Mutating a minibinder against a cyclic nucleotide-binding domain protein

The target is a cyclic nucleotide-binding domain-containing protein from Pseudomonadota, and the sequence used may be just one domain of it. Its site combines helices bearing nonpolar and charged side chains with neighbouring strands rich in valine and isoleucine.

Target sequence: MTSALELCHGLPVQQVANGQTLLEEGVRTDRLYVLRTGSFAVVRHGVRVVRIGEPGAFLGEISAVLGSGPSASVVATEDSSVHVIEQAEAAVQRDPALTLLIAQLLARRLQAVTAYLVDIRQQYADTNTHLALMDQVLARLMEMQPGRGLPPGSERADVPDY

Starting binder, 83 residues: SDEIVREQASVYRKMKILFAAQGSPLADRLGRRLDRSYRRFRRLYREAGDDEAAKARLRRELYAALTRAFPALLMLMFLGRSV

Predicted structure:
Amino acid sequence: MTSALELCHGLPVQQVANGQTLLEEGVRTDRLYVLRTGSFAVVRHGVRVVRIGEPGAFLGEISAVLGSGPSASVVATEDSSVHVIEQAEAAVQRDPALTLLIAQLLARRLQAVTAYLVDIRQQYADTNTHLALMDQVLARLMEMQPGRGLPPGSERADVPDY
Amino acid sequence: SDEIVREQASVYRKMKILFAAQGSPLADRLGRRLDRSYRRFRRLYREAGDDEAAKARLRRELYAALTRAFPALLMLMFLGRSV
């Protein structure tokens, strides 16, 4: 599977200082970013909702696809670097490899939500089946989270304390 | 039964990992709530011994906690990352 970083050969790199805002809620810049190093917080209405730290993560993919301003701010939580895709809306429209990667990403997110909707129905019929379905969905979501943004050879996340 | 408990533990472990991976105070709070529920379950389940009615109740309580945490995690991951 092609990673987003593989598509970024020759694209500009931007350094982003700790605390610097990369994407501001509601402010359309027509830029799409791919995380190289560091980490970012997604901030919605002043609240940090999630952290993004895995190399190859897109920042601003929804805005690029819809041609809209970001629905949340993206703020560096350490000194970071990103690849920059200028004219993001046009880039998504004219580059099939980029479009396919974003489509696959969004399709996997949709599959997770759809499996949950099926899961709601099953929770009234059989606890074992419901747990197994939740487990399958969670396993797929973990595939979307390659190692908590750690570089290759980093500390294993699966050391049990269960 | 033992299979249900094993599956609940598997679901809990994955959710714990995924909540932690979000790297936010909200995700951390939700993860800690789930962890408290799981630790309480483990303790009381062990203490219940041969009391099968108590064990069944405890399994249902953990199941309810998992089913509440699951959509919250999905919303964080789906909505929170989509920018």

The binder meets the target mainly through helix 1, helix 3 and its C-terminal tail. All structures and binding changes described here are a computer model's predictions, not experimental observations. Each mutant is made from the incumbent, the best binder so far, and compared with it.

1. Q: True or false: with L18R/Y63K/L74F, the binder no longer binds as well as the starting design. A: True, it is predicted to bind less well. Originally, binder Leu18 rests against target Leu138, Leu141, Met142 and Gln145. On binder helix 3, Tyr63 hydrogen-bonds to target His130 and Leu74 touches target Tyr116. The mutant cannot be placed reliably. Charges in largely nonpolar surroundings may be the problem, but no mutation is tested separately.

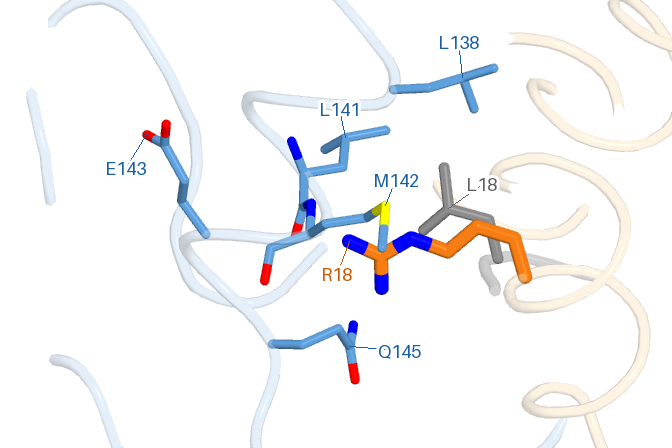
L18R near target Leu138, Leu141 and Met142, with the old side chain gray, the new one orange and target residues blue. Here and below, any dashes link polar atoms that lie close in one sampled model; the text counts only contacts that most of the models share.

2. Q: Is the interaction likely to be reinforced by R13L/R81L/S82F? A: No, it is predicted to be undermined. In the incumbent, binder Arg13 touches target Tyr162, binder Arg81 forms a salt bridge with target Glu54, and the tail's Ser82 hydrogen-bonds to target Arg109. Nonpolar replacements cannot make those polar bonds, a plausible cost, though the mutant's position is uncertain.

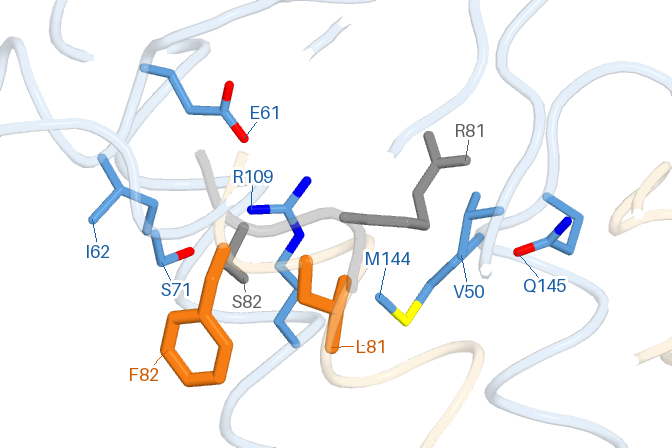
R81L and S82F, with target Val50, Ile62, Ser71 and Arg109.

3. Q: True or false: I4V strengthens binding. A: False; predicted binding is essentially unchanged. Binder Ile4, early in helix 1, lies against target Asn128, whereas the shorter valine only grazes Asn128 and Leu131. Binder Phe78 also loses contact with target Val113. Position 4 seems to contribute little, and the starting design stays.

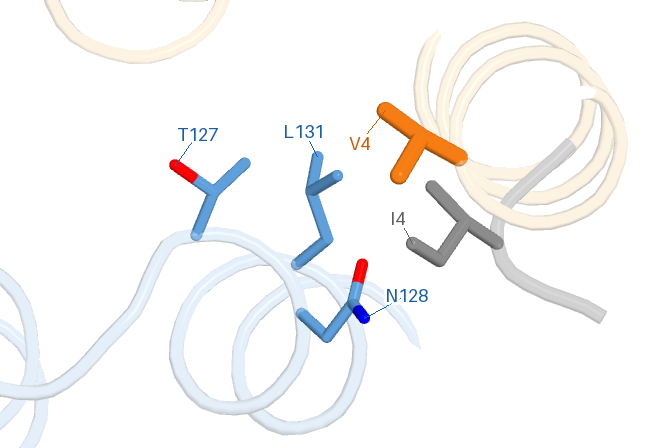
I4V beside target Thr127, Asn128 and Leu131.

4. Q: Good or bad for binding: E7Q/M77L? A: Good, with a large predicted gain. Binder Glu7 sits close to target Asp135, another negative charge. Glutamine removes that pairing while still touching target Leu131. On helix 3, leucine keeps methionine's contact with target Leu141. Elsewhere, binder Gln22 gains hydrogen bonds to target Gln145 and the Arg51 backbone, and binder Ser24 bonds to the backbone of target Arg48. Relief of repulsion is a reasonable explanation, although M77L may share the credit. This mutant becomes the incumbent.

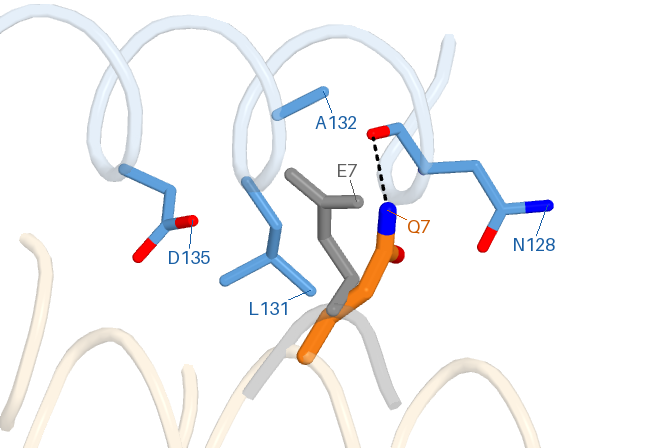
E7Q with target Leu131, Ala132 and Asp135.

5. Q: Would Q8M/M15L/R81K be a step backward? A: Yes, modelled binding worsens greatly. On binder helix 1, Met8 and Leu15 retain the contacts with target Leu131 and Leu138, respectively. Binder Lys81 lies against target Val50 and Ile52 but lacks arginine's salt bridge to Glu54. Arginine's longer reach and forked tip may matter beyond its charge, though the other mutations could contribute.

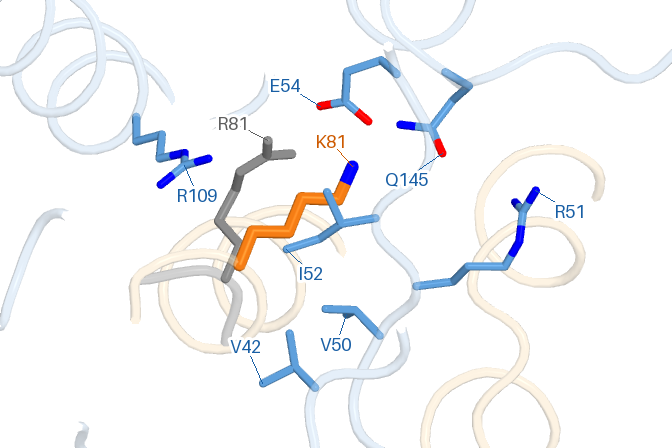
R81K among target Val50, Ile52, Glu54 and Arg109.

6. Q: Could you say whether Q7K is likely to hurt the interaction? A: No, the predicted interaction stays about the same. Binder Lys7 still touches target Leu131 and reaches Asp135, without forming a salt bridge. Binder Glu3 gains a hydrogen bond to target Asn128, while helix 3 loses some contact with target Val113 and Tyr116. A positive charge here apparently offers no net advantage, so the binder keeps Gln7.

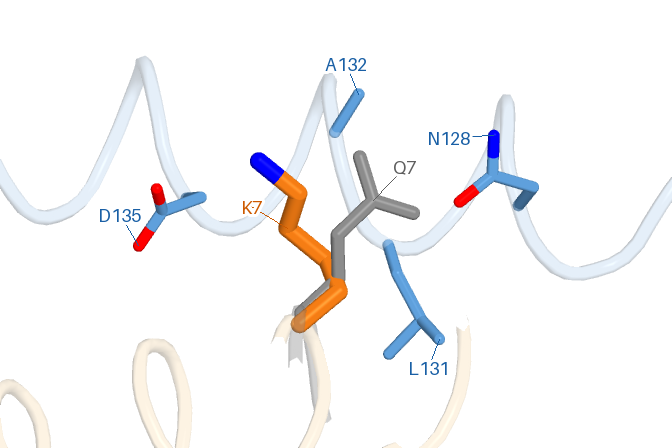
Q7K with target Asn128, Leu131 and Asp135.

7. Q: True or false: with I4S/L18V/Q22N, binding falls below the incumbent's. A: True, it is predicted to fall far below. Binder Ile4 hardly meets the target, but Leu18 nestles against the target's Leu138, Leu141 and Met142, and binder Gln22 links the target's Arg51 backbone and Gln145. Valine and asparagine are shorter and may fail to reach these partners. That remains an inference, as no dependable arrangement emerges for the mutant.

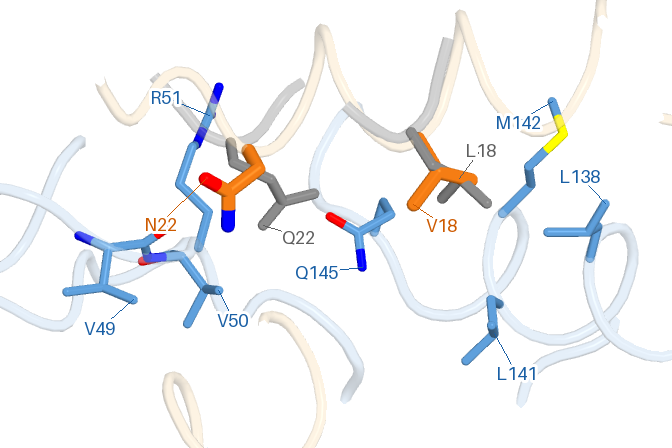
L18V and Q22N, laid onto the earlier design's pose, near target Arg51, Leu141, Met142 and Gln145.

8. Q: Is G23D/Y63L/V83K likely to reinforce the interaction? A: No, it is expected to undermine it severely. In the incumbent, the loop residue Gly23 skims target Arg48, Tyr63 bonds to target His130, and the terminal Val83 sits among target Val42, Pro70 and Val74. Leucine cannot supply tyrosine's hydrogen bond, and lysine seems ill suited to that nonpolar cluster. The new contacts are too uncertain to separate these possibilities.

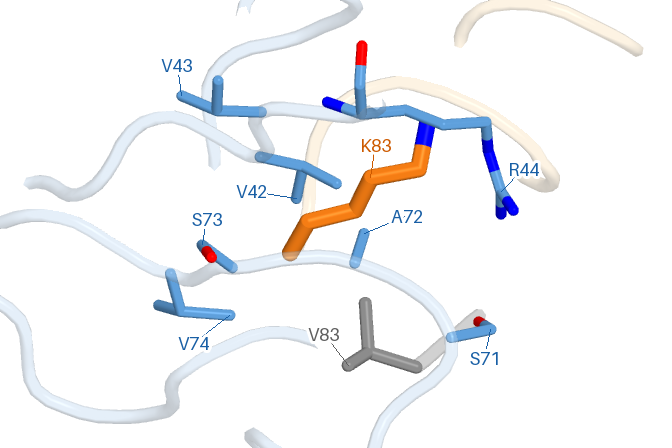
V83K, laid onto the earlier design's pose, near target Val42, Ala72 and Val74.

9. Q: True or false: K14I/L77Y strengthens binding. A: False; computed binding gets weaker. On helix 1, binder Lys14 does double duty: its charge pairs with target Asp135 while its carbon chain lies along Leu138, Ala139 and Met142. Isoleucine keeps part of that packing but no salt bridge. Binder Tyr77 touches target Leu141 and now Gln145, which loses its hydrogen bond to binder Gln22. Either lost bond could contribute.

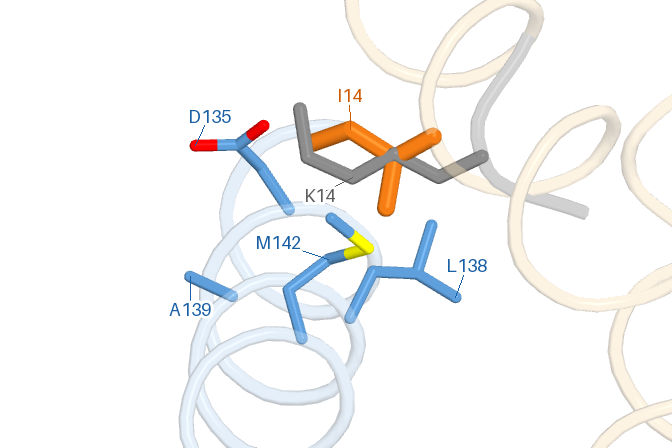
K14I with target Asp135, Leu138, Ala139 and Met142.

10. Q: Good or bad for binding: Q7K/L77E/V83A? A: Bad, by a wide predicted margin. Binder Glu77 trades packing against target Leu141 for a hydrogen bond to Gln145. Binder Ala83 keeps target Val42 but loses Pro70, Val74 and the backbone bond to Ile62. The binder shifts, and its Gln22 and Ser24 lose hydrogen bonds. Since Lys7, here touching target Asn128 and Leu131, makes little difference alone, suspicion falls on the lost nonpolar packing.

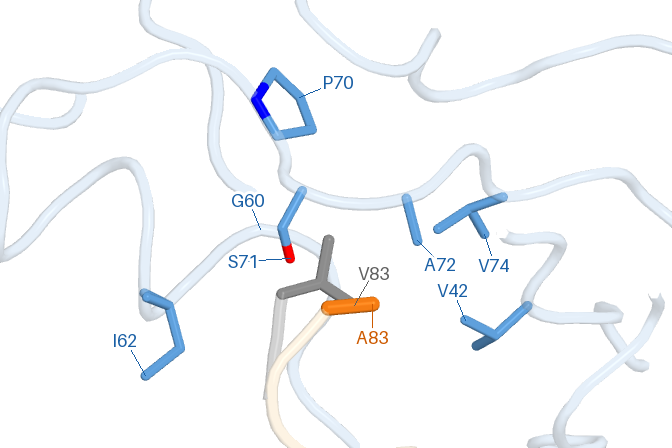
V83A among target Val42, Ile62, Pro70 and Val74.

11. Q: Would Q7F/V11W/P71L set this binder back? A: Yes, predicted binding worsens. Binder Val11 fits against target Met134, Asp135 and Leu138. Tryptophan exchanges Asp135 for Leu131, while binder Phe7 finds no lasting partner. Binder Leu71, like proline, touches target Tyr116. The bulky tryptophan may disturb helix 1, since binder Gln8 leaves target Leu131 and binder Ser10 loses its bond to target Asp135, but its effect is not isolated.

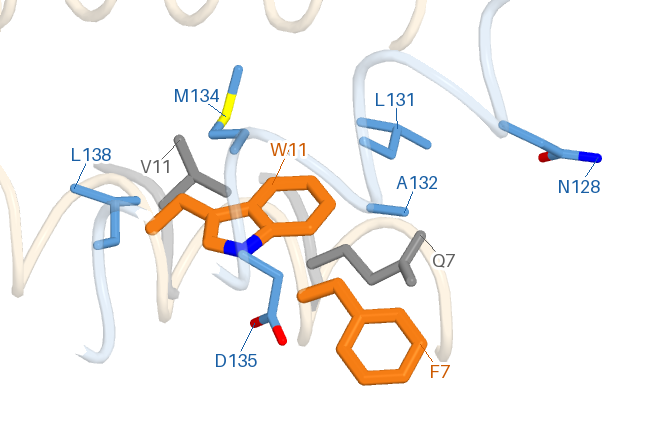
V11W and Q7F with target Leu131, Met134, Asp135 and Leu138.

12. Q: Could you tell me whether S10H/V11F/Y63L is likely to hurt the interaction? A: Yes, it is predicted to hurt badly. The mutations replace binder Ser10, which hydrogen-bonds to target Asp135, enlarge the neighbouring binder Val11, and remove the tyrosine that bonds to target His130. Crowding and lost hydrogen bonds would fit the earlier mutants, but there is no trustworthy model of this complex to check.

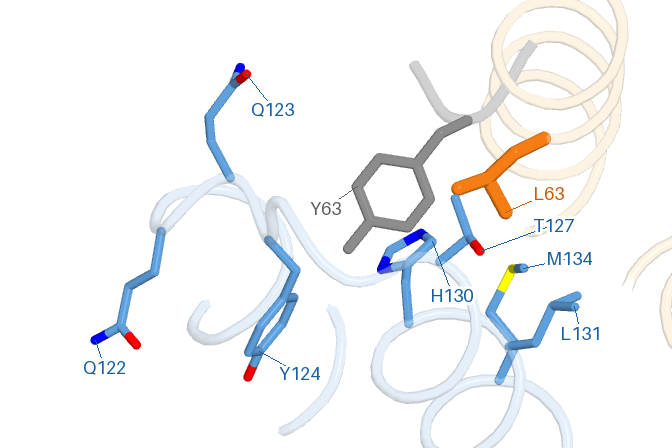
Y63L near target Thr127, His130, Leu131 and Met134.

13. Q: True or false: with P71A, the binder no longer binds as well as the incumbent. A: False; it is now predicted to bind better. Binder Ala71 keeps proline's contact with target Tyr116, and binder Thr67 now joins it there, although binder Val11 loses target Met134. Proline lacks the backbone NH used in helical hydrogen bonds, so alanine may let helix 3 settle more comfortably. P71A is carried forward.

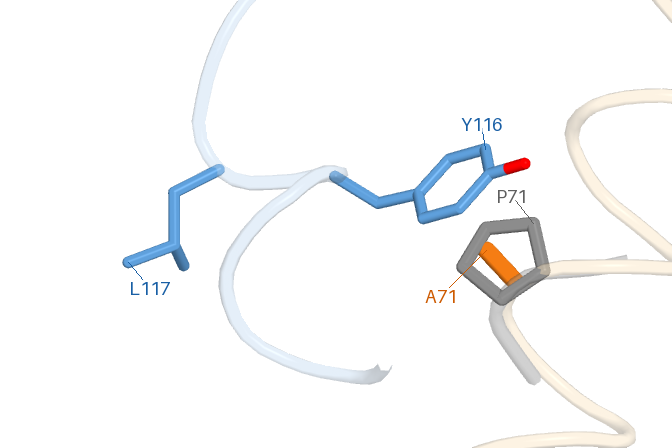
P71A beside target Tyr116 and Leu117.

14. Q: Is the interaction likely to be reinforced by F78R? A: No, the prediction is a large loss. On helix 3, binder Phe78 sits among target Arg109, Ala112, Val113 and Leu141. Arginine retains only Val113, and binder Thr67 loses target Tyr116. This mostly nonpolar pocket, edged by a positive charge, probably suits an aromatic ring far better than another positive charge. The incumbent stays.

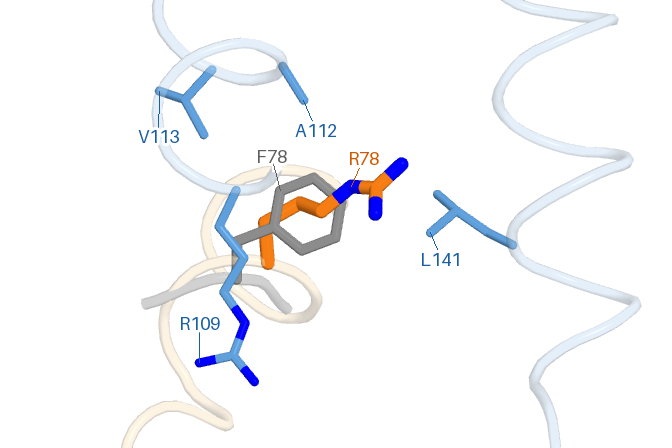
F78R among target Arg109, Ala112, Val113 and Leu141.

15. Q: True or false: I4V/Q7F/R60F strengthens binding. A: True, modelled binding improves. Binder Phe7 covers target Ala132 as well as Leu131. On binder helix 3, Arg60 has no lasting partner, whereas Phe60 lies against target Arg121, which binder Tyr63 no longer touches. Aromatic rings can pair favorably with arginine. Binder Val4 only brushes the target, and I4V alone is neutral in the starting design, so one or both phenylalanines probably supply the gain. All three mutations are kept.

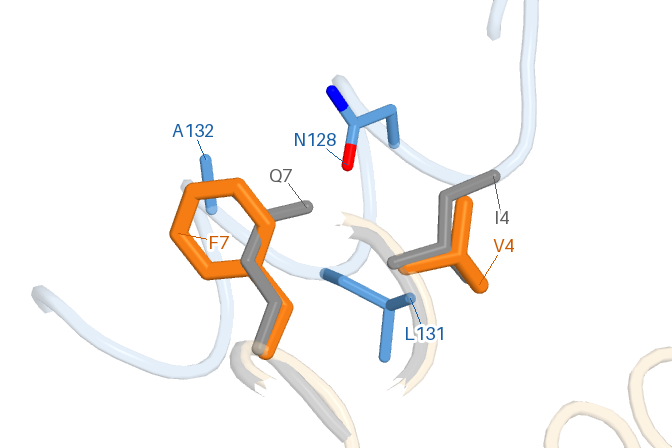
Q7F and I4V with target Asn128, Leu131 and Ala132.

The best design overall carries I4V/E7F/R60F/P71A/M77L and is predicted to bind far better than the start, with a confidently modelled interface.

Final sequence: SDEVVRFQASVYRKMKILFAAQGSPLADRLGRRLDRSYRRFRRLYREAGDDEAAKARLRFELYAALTRAFAALLMLLFLGRSV

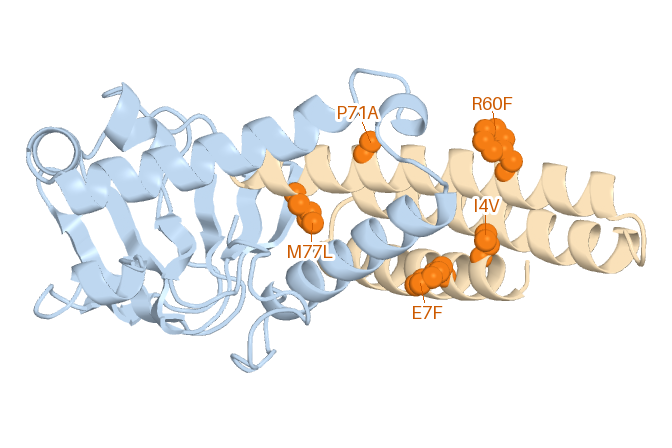
The final complex, with the target pale blue, the binder pale orange and side chains that differ from the start as orange spheres.

What does this target want from a binder? On binder helix 1, the predictions favor Ser10 and Lys14 as partners for target Asp135, with no negative charge at position 7. Binder Val11, Met15 and Leu18 cover the nonpolar patch around target Leu138, and binder Gln22 reaches across to a target strand.

On binder helix 3, the clearest predicted preferences, from single mutations, are alanine over proline at 71 and phenylalanine over arginine at 78. Combined mutations point less certainly to the binder's Phe60 against target Arg121, Tyr63 bonded to target His130, Leu77 against target Leu141, Arg81 paired with target Glu54, and Val83 in the cluster around target Val42. Designs are predicted to fare worse when they put charges into these nonpolar contacts, place large rings at position 11, or shorten the side chains that reach polar partners.